# Substitutions in a minibinder against beta-phosphoglucomutase

The target was bacterial beta-phosphoglucomutase.

Target sequence: MKQAVIFDMDGVLVASGPAHKASWQMLARRHGLNISDQQFSGTFGMASREIIRQLWGDVSPDRVSALDDEKEAIYRELITGMVPLMIGAREVLAALAQAAFVLAVATSGPPANMNLVLDETRLRPFFAAAVNSFDVPRGKPAPDVFLGAAERLGVPPRQCLVIEDAPVGVEAALAAGMRVAALAGTHAPATLAAAGAHRVVSRLAEIQPALVNELLTVAR

Starting binder sequence: LTQFEKRQIQLIEEMGITEREILEVRNSKDPNSAKSKKRVAILQARYAMLADSLGNVIAEDAEEKKKQ

Co-folded model of the target and the binder:
Amino acid sequence: MKQAVIFDMDGVLVASGPAHKASWQMLARRHGLNISDQQFSGTFGMASREIIRQLWGDVSPDRVSALDDEKEAIYRELITGMVPLMIGAREVLAALAQAAFVLAVATSGPPANMNLVLDETRLRPFFAAAVNSFDVPRGKPAPDVFLGAAERLGVPPRQCLVIEDAPVGVEAALAAGMRVAALAGTHAPATLAAAGAHRVVSRLAEIQPALVNELLTVAR
Amino acid sequence: LTQFEKRQIQLIEEMGITEREILEVRNSKDPNSAKSKKRVAILQARYAMLADSLGNVIAEDAEEKKKQ
Repeated sequence: MKQAVIFDMDGVLVASGPAHKASWQMLARRHGLNISDQQFSGTFGMASREIIRQLWGDVSPDRVSALDDEKEAIYRELITGMVPLMIGAREVLAALAQAAFVLAVATSGPPANMNLVLDETRLRPFFAAAVNSFDVPRGKPAPDVFLGAAERLGVPPRQCLVIEDAPVGVEAALAAGMRVAALAGTHAPATLAAAGAHRVVSRLAEIQPALVNELLTVAR
Repeated sequence: LTQFEKRQIQLIEEMGITEREILEVRNSKDPNSAKSKKRVAILQARYAMLADSLGNVIAEDAEEKKKQ
């Protein structure tokens, strides 16, 4: 029976928080706004549409799309040549692949972000499936991105472990009928546990085959 | 070297490279052009990003050492 591990990208495979913060601050500055560290911290885990509405107040779908496109272009420009791979990411992926788990990446980000990360880090060969926000109709906390990954892998949801770092992603994994291990950092361990994470870890290196087996066996 | 120490060295190295790139634009033939100003703004944002990342890694390293 095939078993899968499905990785979120931002905050899991890449330590992208500083780059996303800088991209929002630069976007805001270009449009005559200043975003304090406190205002940015209040947006953790929010979709880009929600962040734009909170900071700009403008609800035009076309303007939201244009601002989001510009923000993501800034983000890609900031990380090109120096994608901030999460400490331990390559080692964990190698260990899980060696233990015969099927691996996928599922991100709320656009295809250009996913491709930049996977190409520059050379992580793409680890993944049998890669799902981005353009591949599915609904974003997190809807389960669509994780269900899409499981479908592409040919693995039933009960045999999938999701690796996430945000409450909305934990919620999406649970809605998909999957097990979820949450990586603490941006969000406190208690917050991730309250969202329903089956395990909370402090380092990506903790996601070894033994832990994956434990979490997927209990799901039976 | 630990993965945290390797990452700190990498970040410091990238900050140095970014700083040199800013100096190169400022010492170029046309440093006040709109193109040069846009380039410096991106590089300054990248420098801030790298500094923020370095602070996070230093804090994580300190936290990891306390657990040992």

All structures and binding effects described here, however plausible, were computed rather than measured.

## Trial 1

The binder received p.Glu14Val/p.Glu64Asp. Glu14, in helix 1, had rested against target Met82, and Glu64, in helix 2, had formed a salt bridge with target Arg203. The variant ranked far higher than the start and became the running best.

Val14 still met Met82, while the shorter Asp64 only grazed Arg203. Valine may have suited the nonpolar methionine better, but neither substitution was tried alone.

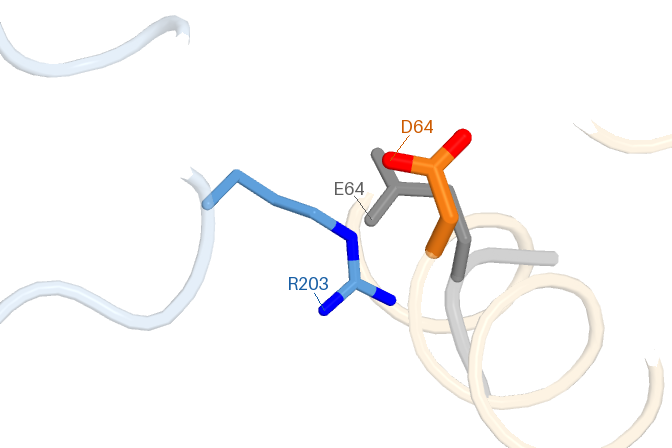
Binder p.Glu64Asp beside target Arg203, with the old side chain gray, the new one orange and the target residue blue. These views use one predicted model apiece and draw its polar contacts as dashes; some don't hold up in repeat predictions, and the text doesn't count them.

## Trial 2

In helix 2, p.Ile42Phe replaced a side chain lying against target Met26, Glu77 and Leu78. The substitution was computed to be favorable and was carried forward. Phe42 had the same partners, so its larger ring probably covered this helical surface more fully.

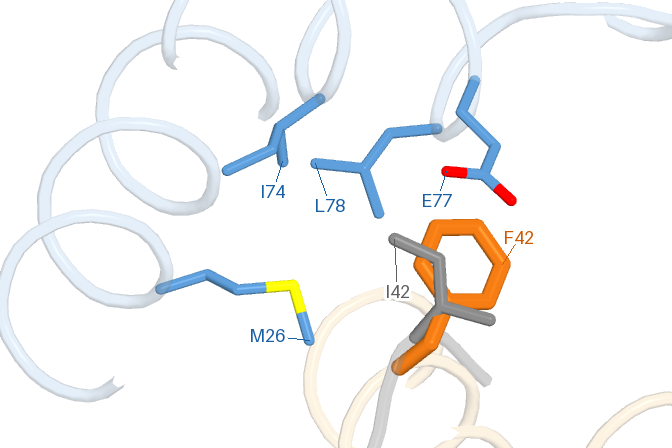
Binder p.Ile42Phe among target Met26, Ile74, Glu77 and Leu78.

## Trial 3

Next, p.Phe42Met exchanged that ring, seated on target Met26, Glu77 and Leu78, for a flexible chain. The variant ranked lower, so Phe42 stayed. Methionine kept those neighbors, and binder Phe4 gained contact with target Arg203, so the contacts did not explain the decline.

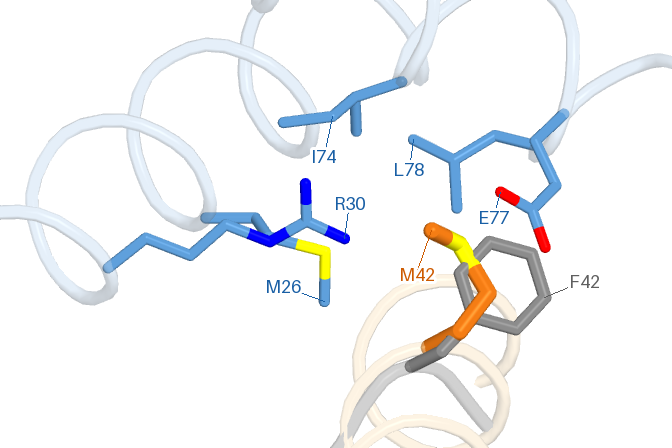
Binder p.Phe42Met with target Met26, Glu77 and Leu78.

## Trial 4

With p.Asp52Gly, helix 2 lost a side chain that touched target Pro18 and paired with target Lys21. This was predicted to be damaging and was not kept.

Gly52 scarcely reached Pro18, the salt bridge vanished, and binder Ala45 left target Met26. Both the missing charge and glycine's weak helix preference could have contributed.

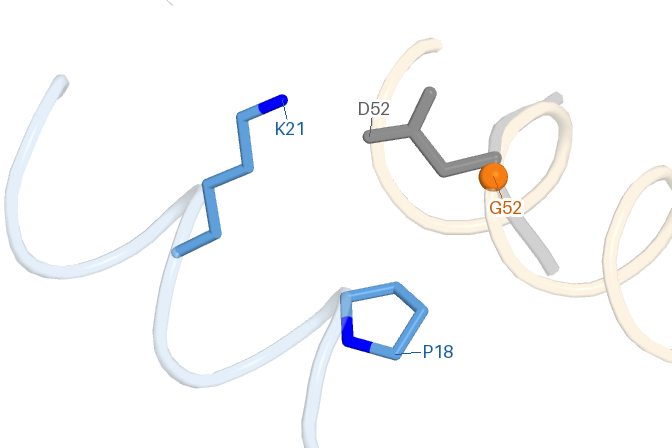
Binder p.Asp52Gly beside target Pro18 and Lys21.

## Trial 5

At the same site, p.Asp52Glu lengthened the acid facing target Pro18 and Lys21. The ranking hardly moved, and Asp52 remained. Glutamate preserved both the packing and the salt bridge, suggesting that charge mattered more than exact length.

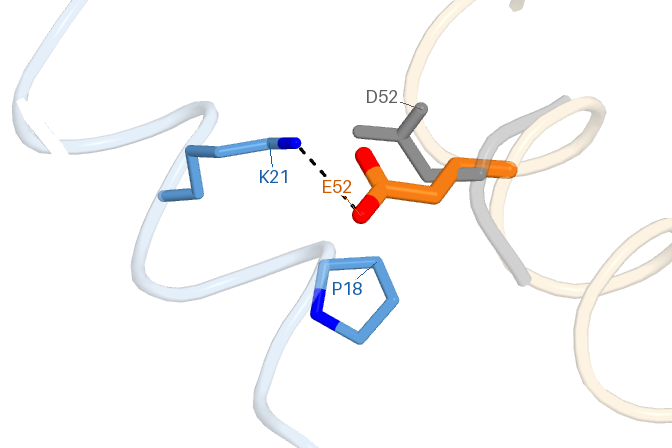
Binder p.Asp52Glu facing target Pro18 and Lys21.

## Trial 6

Both substitutions in p.Lys38Asp/p.Glu60Asp lay in helix 2. Lys38 had sat near the likewise positive target Arg30, while Glu60 lacked a steady partner. Predicted to be advantageous, the pair entered the running best.

Asp38 formed a salt bridge with Arg30. Asp60 engaged target Arg203 through packing, a salt bridge and a backbone hydrogen bond, and binder Ala41 settled against target Met26 and Arg29. Better charge matching at either site could have explained the gain.

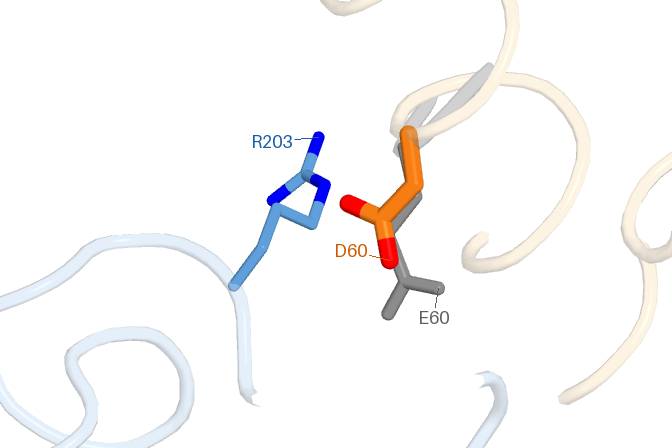
Binder p.Glu60Asp next to target Arg203.

## Trial 7

The pair p.Phe42Trp/p.Leu50Pro altered two helix 2 residues: Phe42, now against target Glu77 and Leu78, and Leu50, against target Met82. It ranked far lower and was dropped.

No reliable binding pose emerged, leaving the new contacts unknown. Proline, which cannot donate a backbone hydrogen bond, may have disrupted the helix, though tryptophan's bulk could also have interfered.

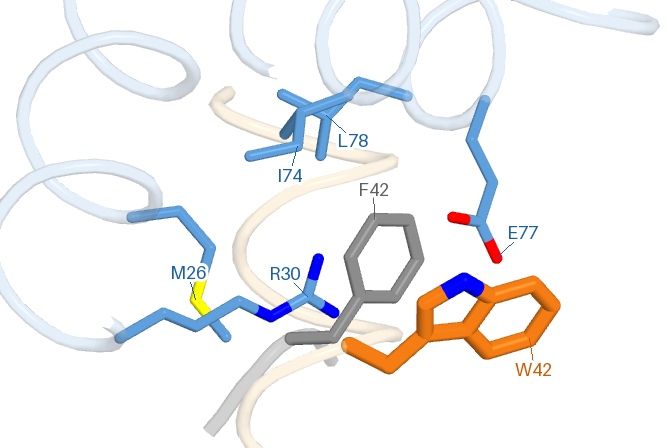
Binder p.Phe42Trp, overlaid on the earlier design's pose, near target Met26, Glu77 and Leu78.

## Trial 8

Helix 1 received p.Gln3Ile/p.Arg7Trp. Both original residues had touched target Ile87, with Gln3 hydrogen-bonded to target Glu91 and Arg7 to the backbone of target Leu85. The combination was computed to be strongly unfavorable and was discarded.

Ile3 stayed on Ile87, whereas Trp7 lay against target Met82 and Pro84. Losing both hydrogen bonds plausibly outweighed new contacts from binder Arg39 and Arg46 to target Glu77 and Leu78, respectively.

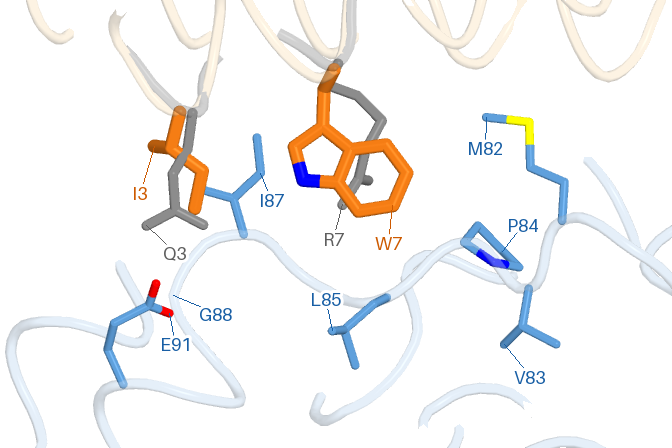
Binder p.Gln3Ile/p.Arg7Trp along target Met82, Pro84, Leu85, Ile87 and Glu91.

## Trial 9

Adjacent helix 2 residues changed in p.Ala41Leu/p.Phe42Arg. Ala41 had contacted target Met26 and Arg29, and Phe42 target Glu77 and Leu78. The variant ranked lower, leaving the running best in place.

Both new residues touched Met26, and Arg42 formed a salt bridge with Glu77, but the pair lost Arg29 and Leu78. The added ion pair apparently could not make up for that packing.

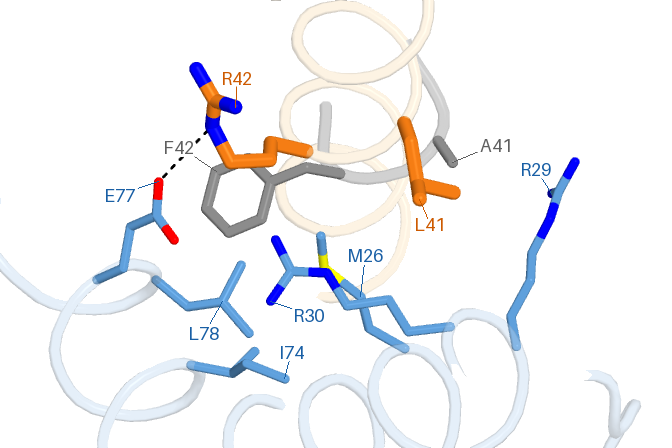
Binder p.Ala41Leu/p.Phe42Arg among target Met26, Arg29, Glu77 and Leu78.

## Trial 10

Each helix changed in p.Arg7Ile/p.Met49Leu. Arg7 had held the target loop at Leu85 and Ile87, while Met49 had nestled among target Pro18, Ala19 and Leu78. The pair was predicted to be severely damaging and was not retained.

Ile7 lost the backbone hydrogen bond and only brushed Ile87. Although Leu49 added target Ala22 and Met82 as neighbors, binder Gln3, Val14 and Asp52 all lost packing, suggesting that the binder had shifted.

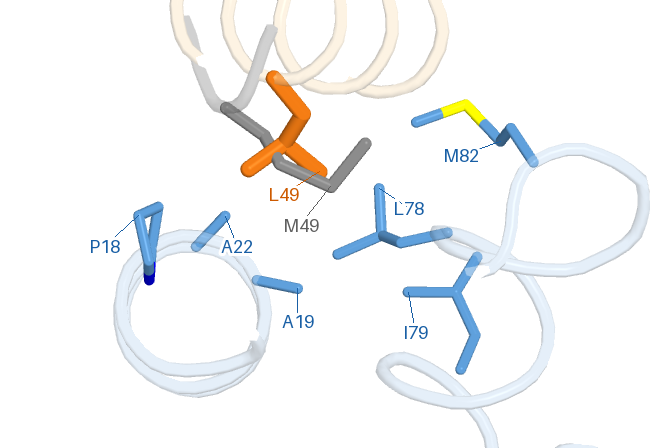
Binder p.Met49Leu amid target Pro18, Ala19, Ala22, Leu78 and Met82.

## Trial 11

Alone, p.Gln3Leu replaced the helix 1 amide that touched target Ile87 and hydrogen-bonded to target Glu91. It was predicted to be tolerated, without a gain, so Gln3 stayed.

Leu3 kept only the Ile87 contact. The Glu91 bond therefore seemed dispensable, which made Arg7 the likelier loss in trial 8, although isoleucine and leucine need not behave alike.

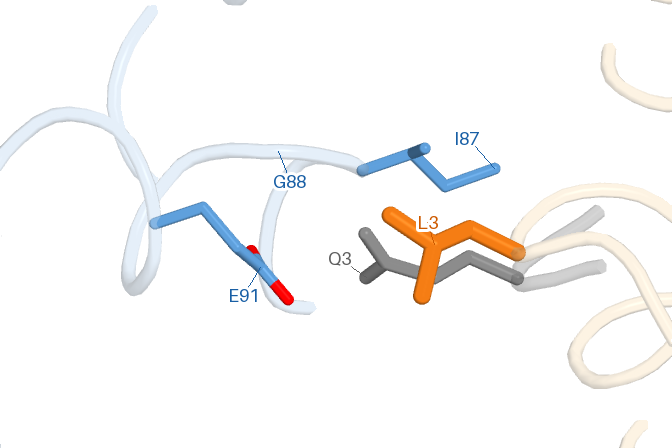
Binder p.Gln3Leu near target Ile87, Gly88 and Glu91.

## Trial 12

Before p.Val14Asn/p.Phe42Met, binder Val14 had leaned on target Met82, and Phe42 on target Glu77 and Leu78. The variant ranked about level with the running best and did not replace it.

Asn14 retained Met82, while Met42 added target Met26 and Ile74 to the ring's contacts. Methionine had ranked lower in trial 3, so either Asn14 or the substitutions kept from trial 6 may have offset its cost.

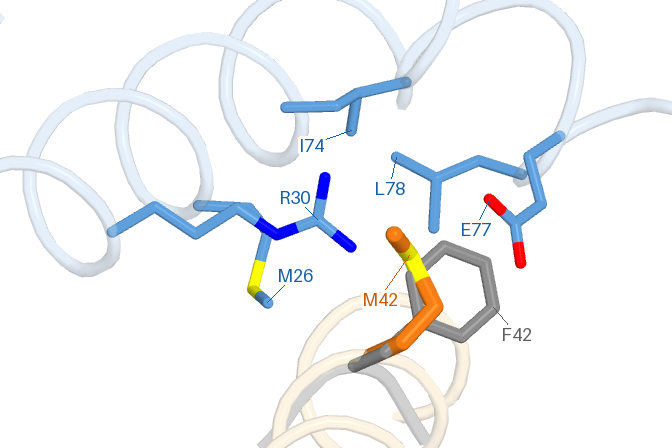
Binder p.Phe42Met against target Met26, Ile74, Glu77 and Leu78.

## Trial 13

In p.Asp38Glu/p.Asp64Glu, the helix 2 acids paired with target Arg30 and Arg203, respectively, grew longer. The effect was computed to be roughly neutral, and both aspartates stayed.

The salt bridges persisted, with Glu38 also bridging to target Arg29 and Glu64 lying against Arg203. The flexible arginines seemingly accommodated either length.

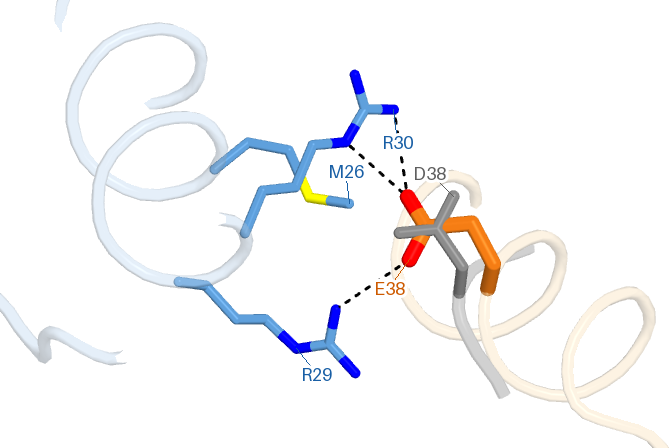
Binder p.Asp38Glu beside target Met26, Arg29 and Arg30.

## Trial 14

The pair p.Ala41Tyr/p.Phe42Glu replaced the small residue on target Met26 and Arg29 and the ring on target Glu77 and Leu78. It ranked much lower and was set aside.

Tyr41 touched only Arg29. Glu42 met Met26 and paired with target Arg30, while binder Asp38 switched to Arg29. Binder Arg46 lost its hydrogen bond to the Glu77 backbone, and binder Asp52 its bridge to target Lys21. Added bulk, lost nonpolar packing or both may have unseated helix 2.

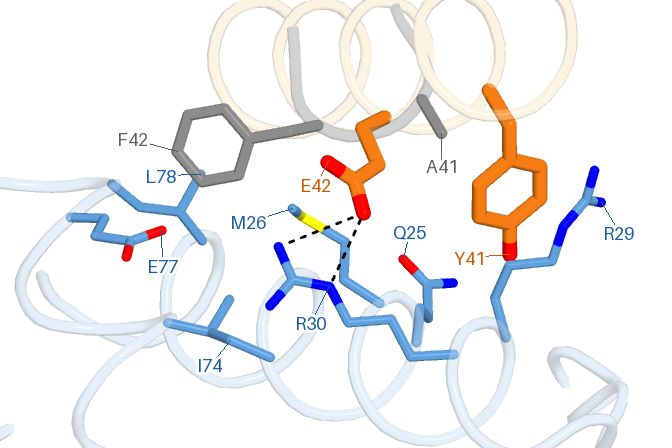
Binder p.Ala41Tyr/p.Phe42Glu with target Met26, Arg29, Arg30, Glu77 and Leu78.

## Trial 15

The substitution p.Asp60Asn neutralized a helix 2 acid that held target Arg203 by a salt bridge, packing and a backbone hydrogen bond. Predicted binding was essentially unchanged, and Asp60 remained. Asn60 lost only the salt bridge, so this charge appeared unnecessary, perhaps because binder Asp64 also paired with Arg203.

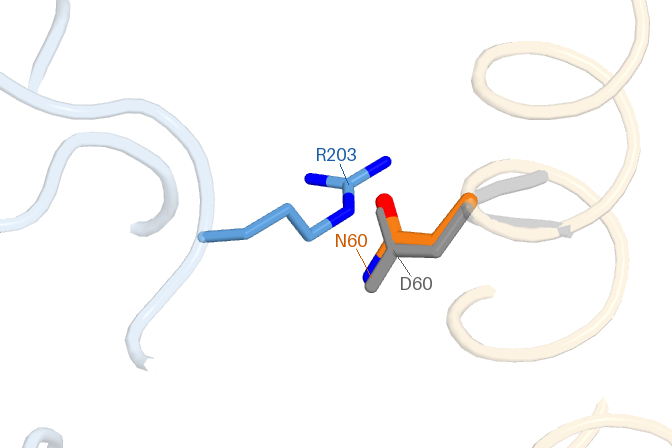
Binder p.Asp60Asn alongside target Arg203.

## Trial 16

On its own, p.Met49Leu put a branched side chain where methionine had met target Pro18, Ala19 and Leu78. The substitution was computed to be highly unfavorable, so Met49 stayed.

Leu49 kept those partners, and binder Asp38 and Arg46 gained contacts. However, binder Gln3 and Phe4 left target Ile87, and Gln3 lost target Glu91. Leucine's shape may have tilted the binder, loosening helix 1. This substitution could have accounted for trial 10 without any cost from p.Arg7Ile.

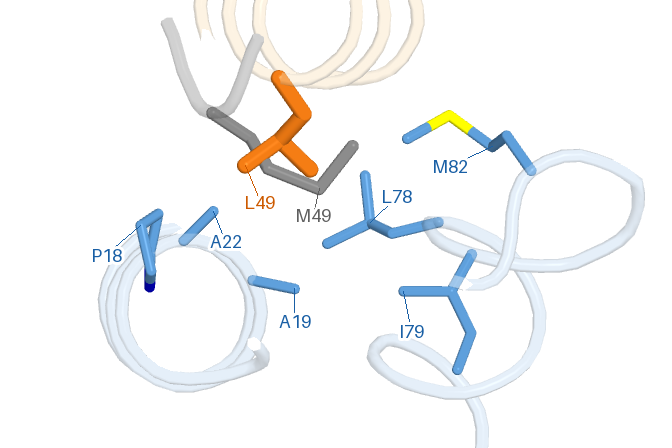
Binder p.Met49Leu among target Pro18, Ala19 and Leu78.

## The overall best design

The running best from trial 6 finished on top and ranked far higher than the start. It carried p.Glu14Val/p.Lys38Asp/p.Ile42Phe/p.Glu60Asp/p.Glu64Asp.

Final binder sequence: LTQFEKRQIQLIEVMGITEREILEVRNSKDPNSAKSKDRVAFLQARYAMLADSLGNVIADDAEDKKKQ

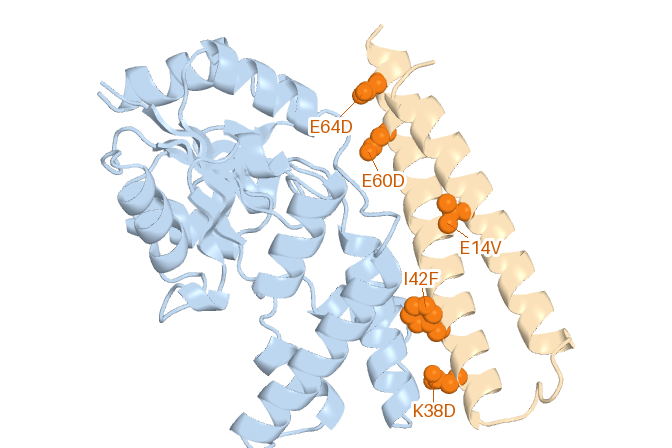
The whole final complex, with the target pale blue, the binder pale orange and side chains differing from the start as orange spheres.

## What this target wants from a binder

The predictions favored well-fitted nonpolar side chains against the target's helices: unbranched methionine at binder position 49, on target Pro18, Ala19 and Leu78, and phenylalanine at 42, on target Glu77 and Leu78. Flanking these, they favored an acid of either length at binder positions 52 and 38, facing target Lys21 and Arg30, respectively, although 38 never changed alone.

Along the target's loops, the best design used binder Arg7 at the Leu85 backbone, Val14 and Leu50 at Met82, and an acid at 64 near Arg203. Support for these, and for a small residue at 41, came only from paired substitutions. Binder positions 3 and 60 accepted leucine and asparagine, respectively, and 14 accepted asparagine alongside Met42.

The predictions most directly disfavored leucine at 49 and glycine at 52. They also went against combinations that removed Arg7, put proline into helix 2, or joined a bulky residue at 41 to a charged one at 42.